# Mutating a minibinder against an Arabidopsis glutathione S-transferase domain

The target was the N-terminal domain of glutathione S-transferase PM239X14 from Arabidopsis thaliana. Its binding site spanned loops, a strand and a helix, and the binder was an 81-residue helical protein.

Target sequence: VTVKLYGMAYSTCTKRVYTTAKEIGVDVKIVPVDLMKGEHKEPAYLDNYHPFGVIPVLEDEDGTKIYESRAISRYLVAKYGKGS

Starting binder: SLSMRDRLEKLYERARKEGDDDLAFIVTAFYKGDSPEKIILAFKSPKSVIKSLDELVKAFPNDKRVKEFAERVKRVVRRNQ

Predicted starting complex, target first:
């Protein structure tokens, strides 16, 4: 299973999610969102990923999008964890 | 007069400032129209979902869509208990 994580590789929030995913065997593709260029505020990002212009946002293989770094981690464990 | 979106964004920003990730998630989920099944996977427990939904309803006590959203999610939460 490979999920996309929209964010910045250097951020603490992105790193937390990445670490959780590795521990449960979920592959993560980080998709950079350039905050310096304001990509998080562009209509395409607001409309498709986060309506208030925030990172990170996870996109699952089925198109499900989850926001808030701790919620993302709980979602991954609940869906892809071993269940125990 | 603030729009509904502006009021939701203000509540979101307050939730983030206070470290209330659950409320931040619920506000966003309501705005996006997320399914109850998706929502409950993002929470530690049925109690935390219900608490966050109650907080959203308190912020918008006269909004029919907020009330209906909260009731729909609570129904799924109870079914999964």

All structures and binding effects described here were computed, not measured.

At the start, the binder's first two helices covered target His50, Pro51, Phe52, Tyr67 and Glu68, while its third lay against target Thr64 to Ile66, Arg74 and Tyr75. Each variant was made from, and compared with, the best design so far, called the parent. Target residues are labelled as such, and all others are the binder's.

## Lys32 to Arg, Lys38 to Gln, Leu41 to Glu

Lys32, in helix 2, touched target Pro51 and Tyr67. In helix 3, Lys38 contacted target Thr64 to Ile66, and Leu41 met target Tyr75. Predicted affinity was far lower. Arg32 added backbone hydrogen bonds and Gln38 preserved its contacts, but Glu41 hardly reached target Tyr75. Replacing a hydrophobic contact with a charge may have outweighed the gains.

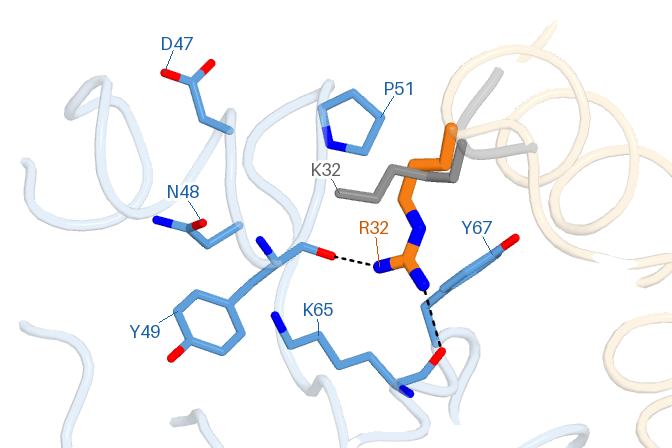
Lys32 to Arg near target Tyr49, Pro51, Lys65 and Tyr67, with the old side chain gray, the new orange and target residues blue. Throughout, dashed lines are the polar contacts of just the one model drawn; the text counts only contacts that most of the models share.

## Thr28 to Met, Phe43 to Ala

Thr28, in helix 2, rested against target His50, Pro51 and Tyr67, while loop residue Phe43 grazed target Arg74. The pair was predicted to improve binding and became the parent. Met28 additionally reached target Phe52, and the Ala43 backbone hydrogen-bonded to target Arg74. Better filling of the aromatic patch or less bulk in the loop could each have helped.

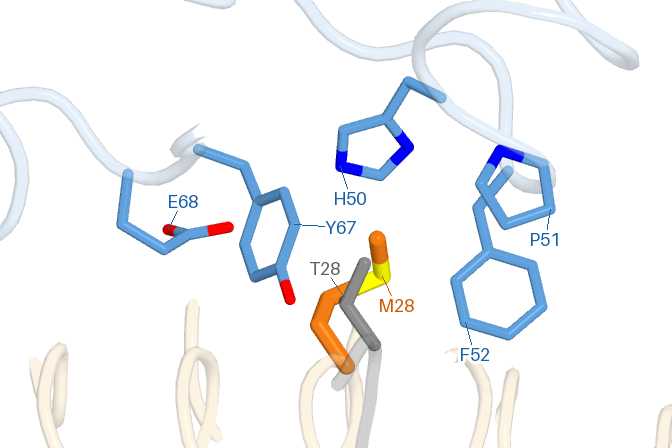
Thr28 to Met among target His50, Pro51, Phe52 and Tyr67.

## Lys32 to Phe, Ala43 to Leu

Lys32 now touched only target Tyr67, and Ala43 bonded to target Arg74. The predicted effect was negative. Phe32 reached target Pro51 as well, but Leu43 lost the hydrogen bond and neighbouring contacts disappeared, suggesting that the larger residue displaced the loop.

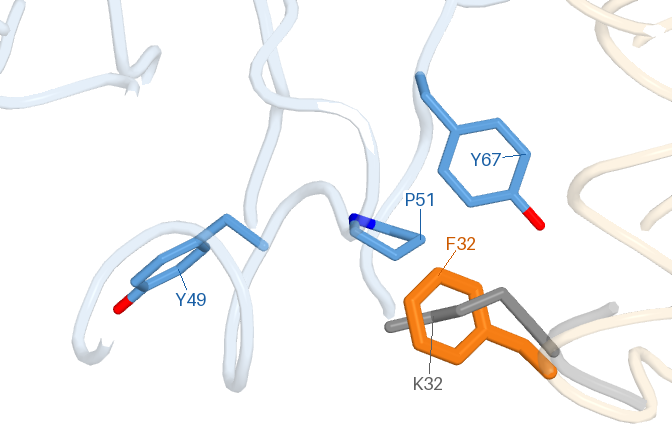
Lys32 to Phe beside target Pro51 and Tyr67.

## Arg16 to Lys, Tyr31 to Ala

Arg16, in helix 1, lay against target Val54, and Tyr31, in helix 2, against target Pro51. These mutations were predicted to impair binding. Lys16 formed a salt bridge with target Glu68, but Ala31 made no lasting contact. The new charge pair may not have repaid the lost packing.

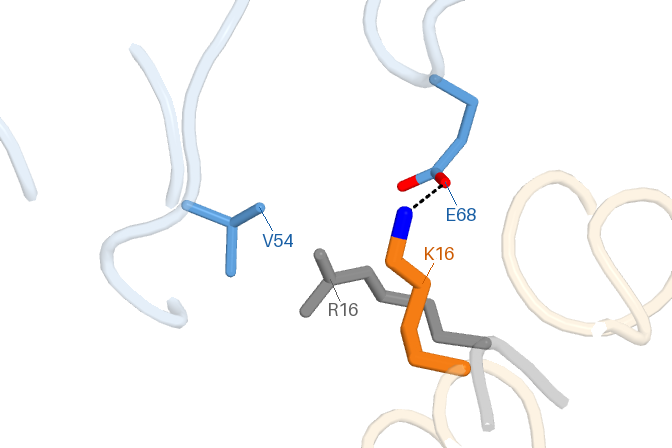
Arg16 to Lys near target Val54 and Glu68.

## Phe25 to Leu, Lys44 to Ser

Phe25, in helix 2, contacted target Tyr67, Glu68 and Ala71, and loop residue Lys44 touched target Arg74. Predicted affinity was essentially unchanged, so the parent stayed. Ser44 kept its contact, whereas Leu25 lost all of its own. New bonds from Arg16 to target Glu68 and from Gly19 to target Arg70 perhaps compensated.

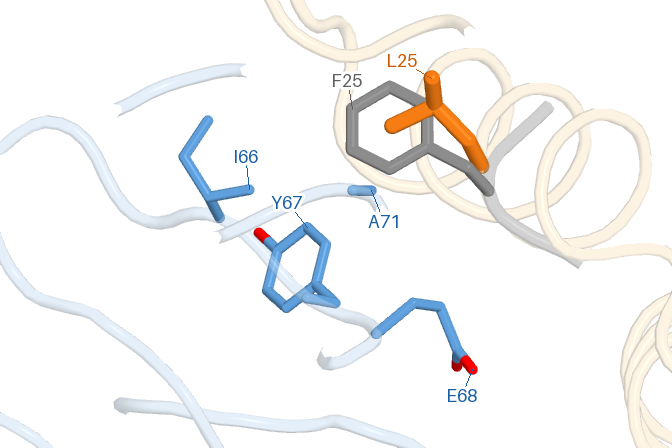
Phe25 to Leu near target Tyr67, Glu68 and Ala71.

## Lys32 to Met

The parent's Lys32 leaned on target Tyr67. With methionine there, predicted affinity was higher, and the mutation was kept. Met32 contacted both target Pro51 and Tyr67. A flexible chain resembling lysine without the charge probably suited these two rings.

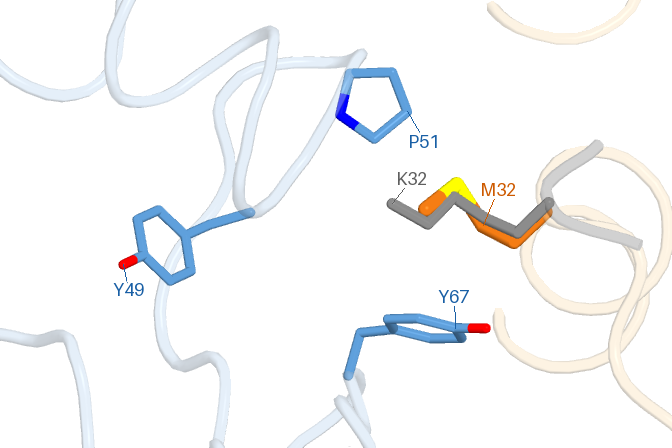
Lys32 to Met beside target Pro51 and Tyr67.

## Met28 to Val, Lys44 to Ser

Met28 spanned target His50, Pro51, Phe52 and Tyr67, and Lys44 touched target Arg74. Together the mutations lowered predicted affinity. Ser44 retained its contact, but the shorter Val28 missed target His50, and Tyr31, Leu41 and Ala42 each lost some packing, suggesting a looser fit.

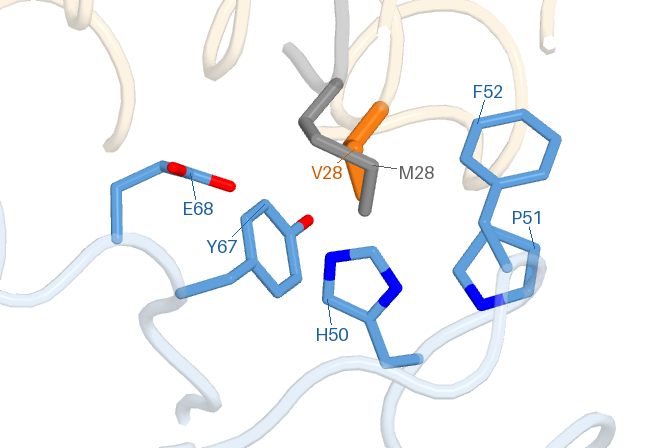
Met28 to Val among target His50, Pro51, Phe52 and Tyr67.

## Ala29 to Ser

Ala29, in helix 2, only brushed target Tyr67. The predicted effect was neutral, and the mutation was set aside. Ser29 was equally peripheral, its hydroxyl apparently finding no partner.

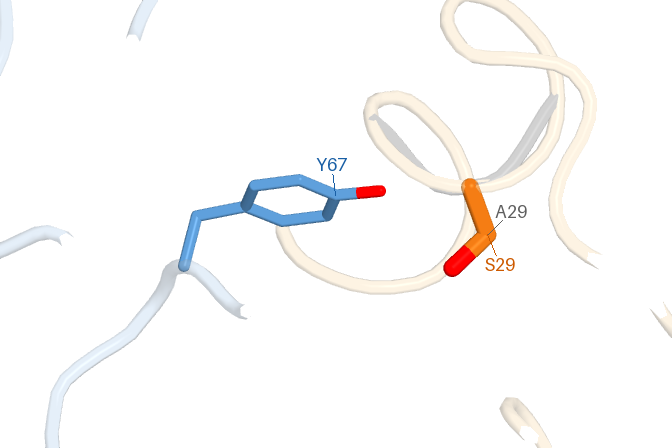
Ala29 to Ser near target Tyr67.

## Met28 to Val

Met28, which contacted target His50, Pro51, Phe52 and Tyr67, was here changed alone. Valine was predicted to impair binding. It again fell short of target His50, and Tyr31 again left target Phe52. Methionine's reach therefore seemed to matter in this parent.

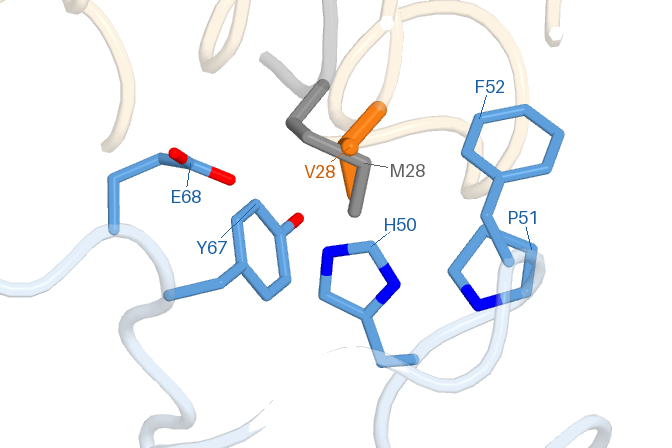
Met28 to Val with target His50, Pro51, Phe52 and Tyr67.

## Met28 to Ile, Ala29 to Phe, Leu41 to Pro

Met28 filled the aromatic patch, Ala29 skimmed target Tyr67, and Leu41 lay on target Tyr75 and Ala78. Predicted affinity was lower. Ile28 kept methionine's partners and Phe29 packed against target Ile66 and Tyr67, but Met32 left that tyrosine. Pro41 gained a backbone hydrogen bond to target Tyr75 while losing target Ala78. Crowding by Phe29 or strain from a helical proline may have contributed.

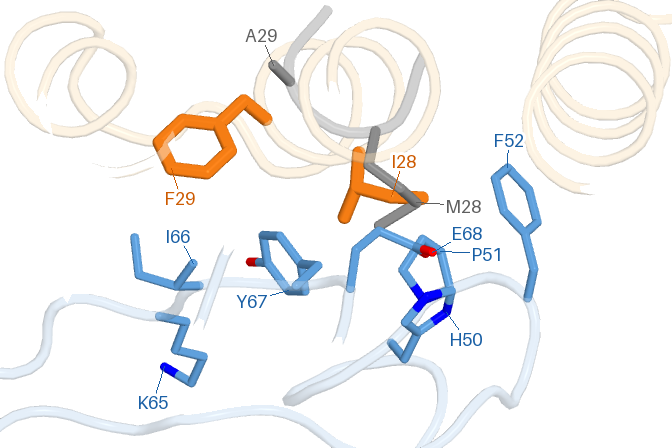
Met28 to Ile and Ala29 to Phe near target Pro51, Ile66 and Tyr67.

## Met28 to Val, Ala29 to Ser, Asp34 to Thr

Met28 and Ala29 both bordered target Tyr67, to which loop residue Asp34 hydrogen-bonded. Predicted binding held steady, and the parent was retained. Val28 missed target His50, Ser29 made no stable contact and Thr34 lost the hydrogen bond. Lys38, however, shifted to bond with target Asp62 and Thr64, possibly offsetting the cost of valine.

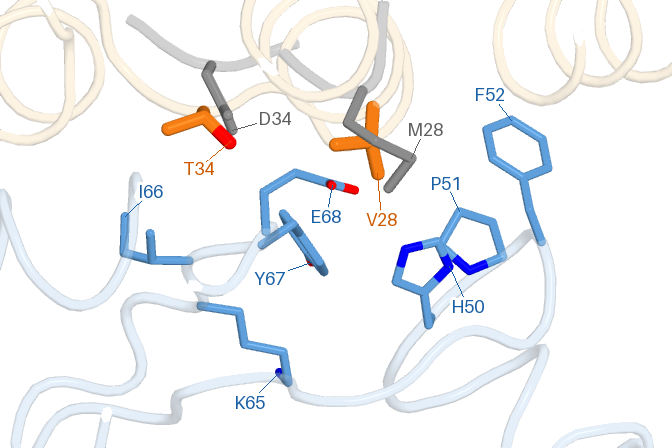
Met28 to Val and Asp34 to Thr near target His50, Lys65, Ile66 and Tyr67.

## Tyr12 to Glu, Met28 to Glu, Ala43 to Met

Tyr12, in helix 1, hydrogen-bonded to target His50 and Glu68 and touched target Phe52 and Val54. Met28 occupied the adjoining patch, and Ala43 now only grazed target Arg74. The predicted effect was strongly negative. No reliable binding mode emerged, so new contacts could not be assigned. Two carboxylates on a largely nonpolar surface near target Glu68 were a plausible cause.

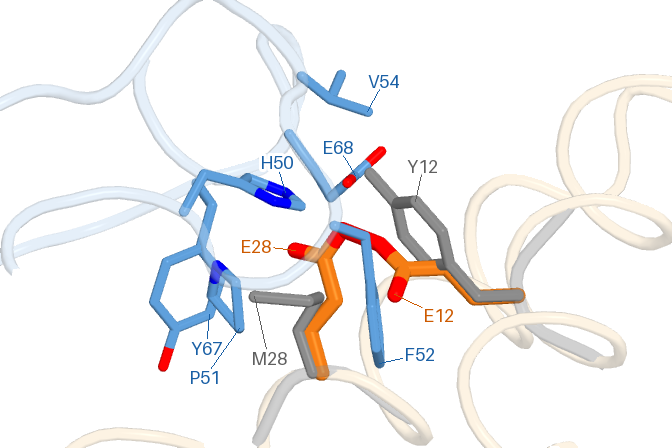
Tyr12 to Glu and Met28 to Glu, laid onto the parent's pose, near target His50, Phe52 and Glu68.

## Lys47 to Arg

Lys47, in helix 4, had no persistent target contact. Predicted affinity stayed about the same, and the mutation was dropped. Arg47 likewise remained off the interface and preserved the charge.

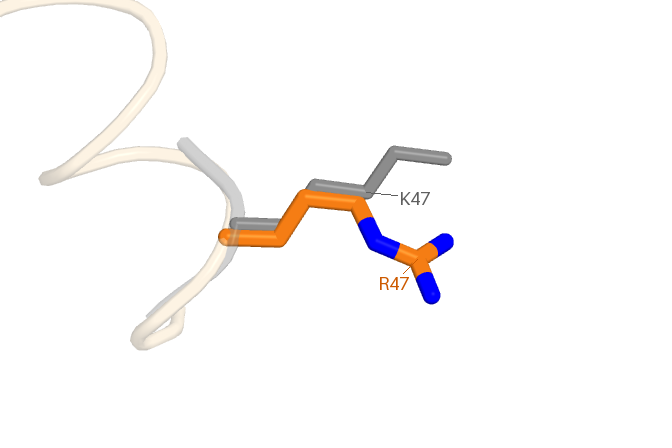
Lys47 to Arg, with no target residue close enough to draw.

## Arg5 to Glu, Glu9 to Pro, Met32 to Val

In helix 1, Arg5 hydrogen-bonded to the backbone of target Pro51 and, like Glu9, touched target Phe52. Met32 bridged target Pro51 and Tyr67. The combination was predicted to impair binding. Glu5 lost both contacts and Val32 kept only target Tyr67. Pro9 still met target Phe52 but may have destabilized its helix, so all three could have contributed.

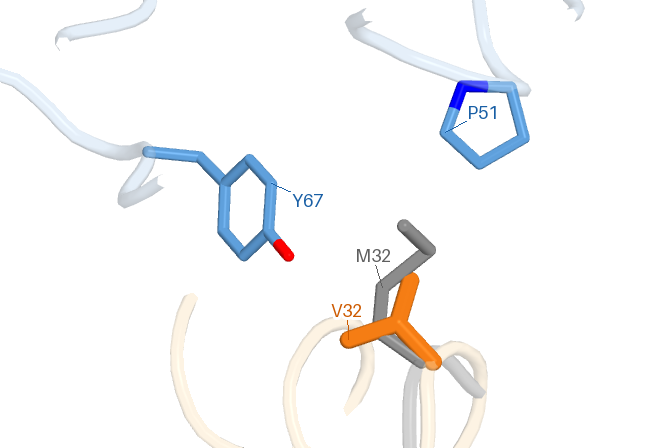
Met32 to Val beside target Pro51 and Tyr67.

## Glu13 to Asp

Glu13, in helix 1, made marginal contact with target Val54. Shortening it had no appreciable predicted effect, and the parent stayed. Asp13 no longer reached the target, suggesting that the contact mattered little.

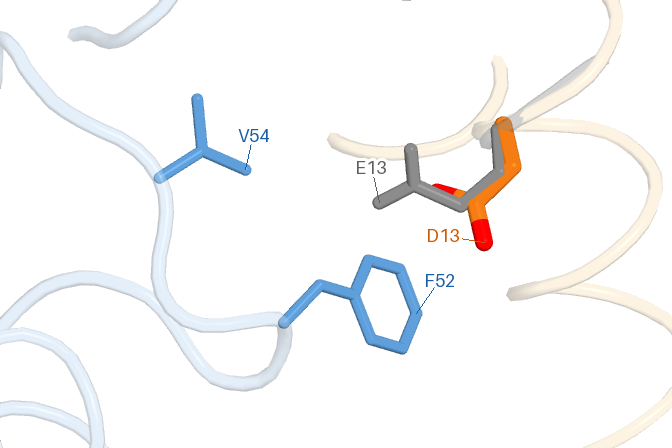
Glu13 to Asp near target Phe52 and Val54.

## Ala29 to Ser, Asp34 to Thr, Glu55 to Arg

Ala29 brushed target Tyr67, Asp34 hydrogen-bonded to it, and Glu55, in helix 4, had no steady partner. Predicted affinity was higher, and all three mutations were carried forward. None of the new side chains made firm contact, but Lys38 again traded target Lys65 and Ile66 for a salt bridge to target Asp62 and a hydrogen bond to target Thr64. That shift, seen in both Thr34 variants, may explain the gain, although neither Thr34 nor Arg55 was tested alone.

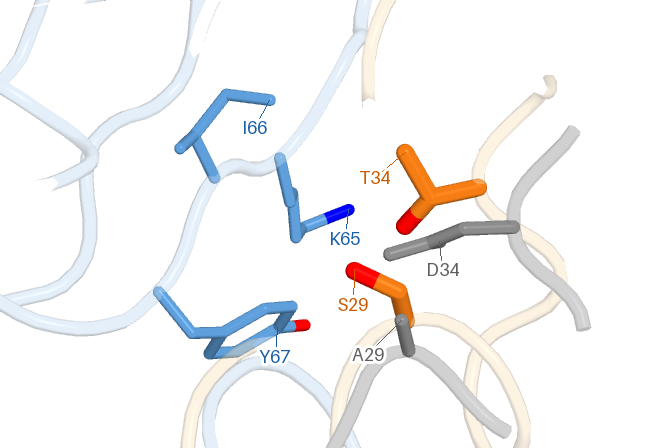
Asp34 to Thr and Ala29 to Ser near target Lys65, Ile66 and Tyr67.

## Glu9 to Lys, Met28 to Leu, Tyr31 to Phe

Glu9 touched target Phe52, Met28 filled the aromatic patch, and Tyr31 covered target Pro51 and Phe52. Here the predicted effect was negative. Lys9 and Leu28 kept their partners, but Phe31 lost target Phe52 and Tyr12 stopped packing against target Glu68. These modest changes did not single out a cause.

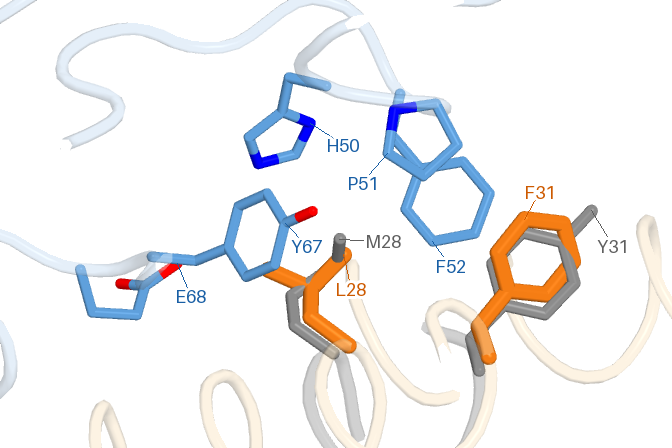
Met28 to Leu and Tyr31 to Phe near target His50, Pro51, Phe52 and Tyr67.

## Ala24 to Val

Ala24, in helix 2, sat against target Glu68. Valine was predicted to impair binding severely. Val24 still touched that glutamate, but Tyr12 and Phe25 lost their contacts with it, including the Tyr12 hydrogen bond. The branched side chain probably crowded a tight space.

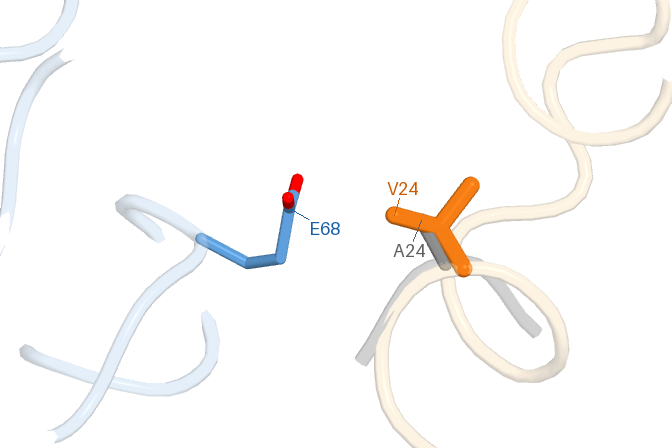
Ala24 to Val beside target Glu68.

## The resulting design and the target's preferences

The best design carried Met28, Ser29, Met32, Thr34, Ala43 and Arg55. Its predicted affinity was far higher than at the start, and its interface was modelled with confidence.

Final binder: SLSMRDRLEKLYERARKEGDDDLAFIVMSFYMGTSPEKIILAAKSPKSVIKSLDRLVKAFPNDKRVKEFAERVKRVVRRNQ

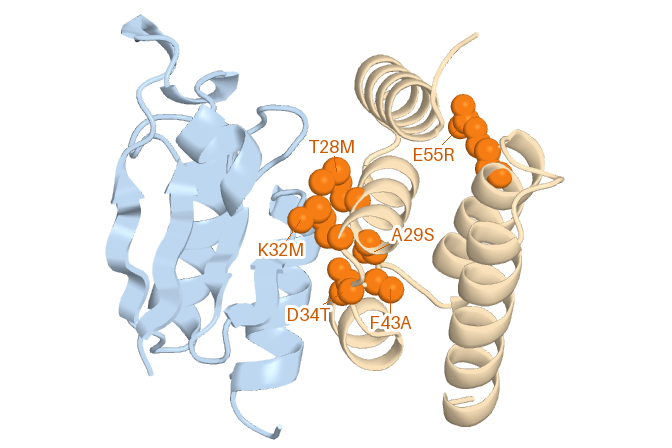
The final complex, with the target pale blue, the binder pale orange and mutated side chains as orange spheres.

The predictions favored flexible, nonpolar methionines at binder positions 28 and 32, over target Pro51 and Tyr67, with Tyr31 alongside. Around target Glu68, they favored a small residue at 24 and an intact Tyr12 hydrogen bond. On less direct evidence, they also favored a hydrophobic Leu41 against target Tyr75 and a small Ala43 near target Arg74. At the rim, Arg5 bonded to the target's backbone, while Asp21, Asp22 and Lys38 paired with target Arg70, Arg74 and Asp62, respectively.

The clearest changes to avoid were extra bulk at 24 and shortening Met28. Variants with acids at 5, 12, 28 or 41, or prolines in helices, also had lower predicted affinity, though always alongside other mutations.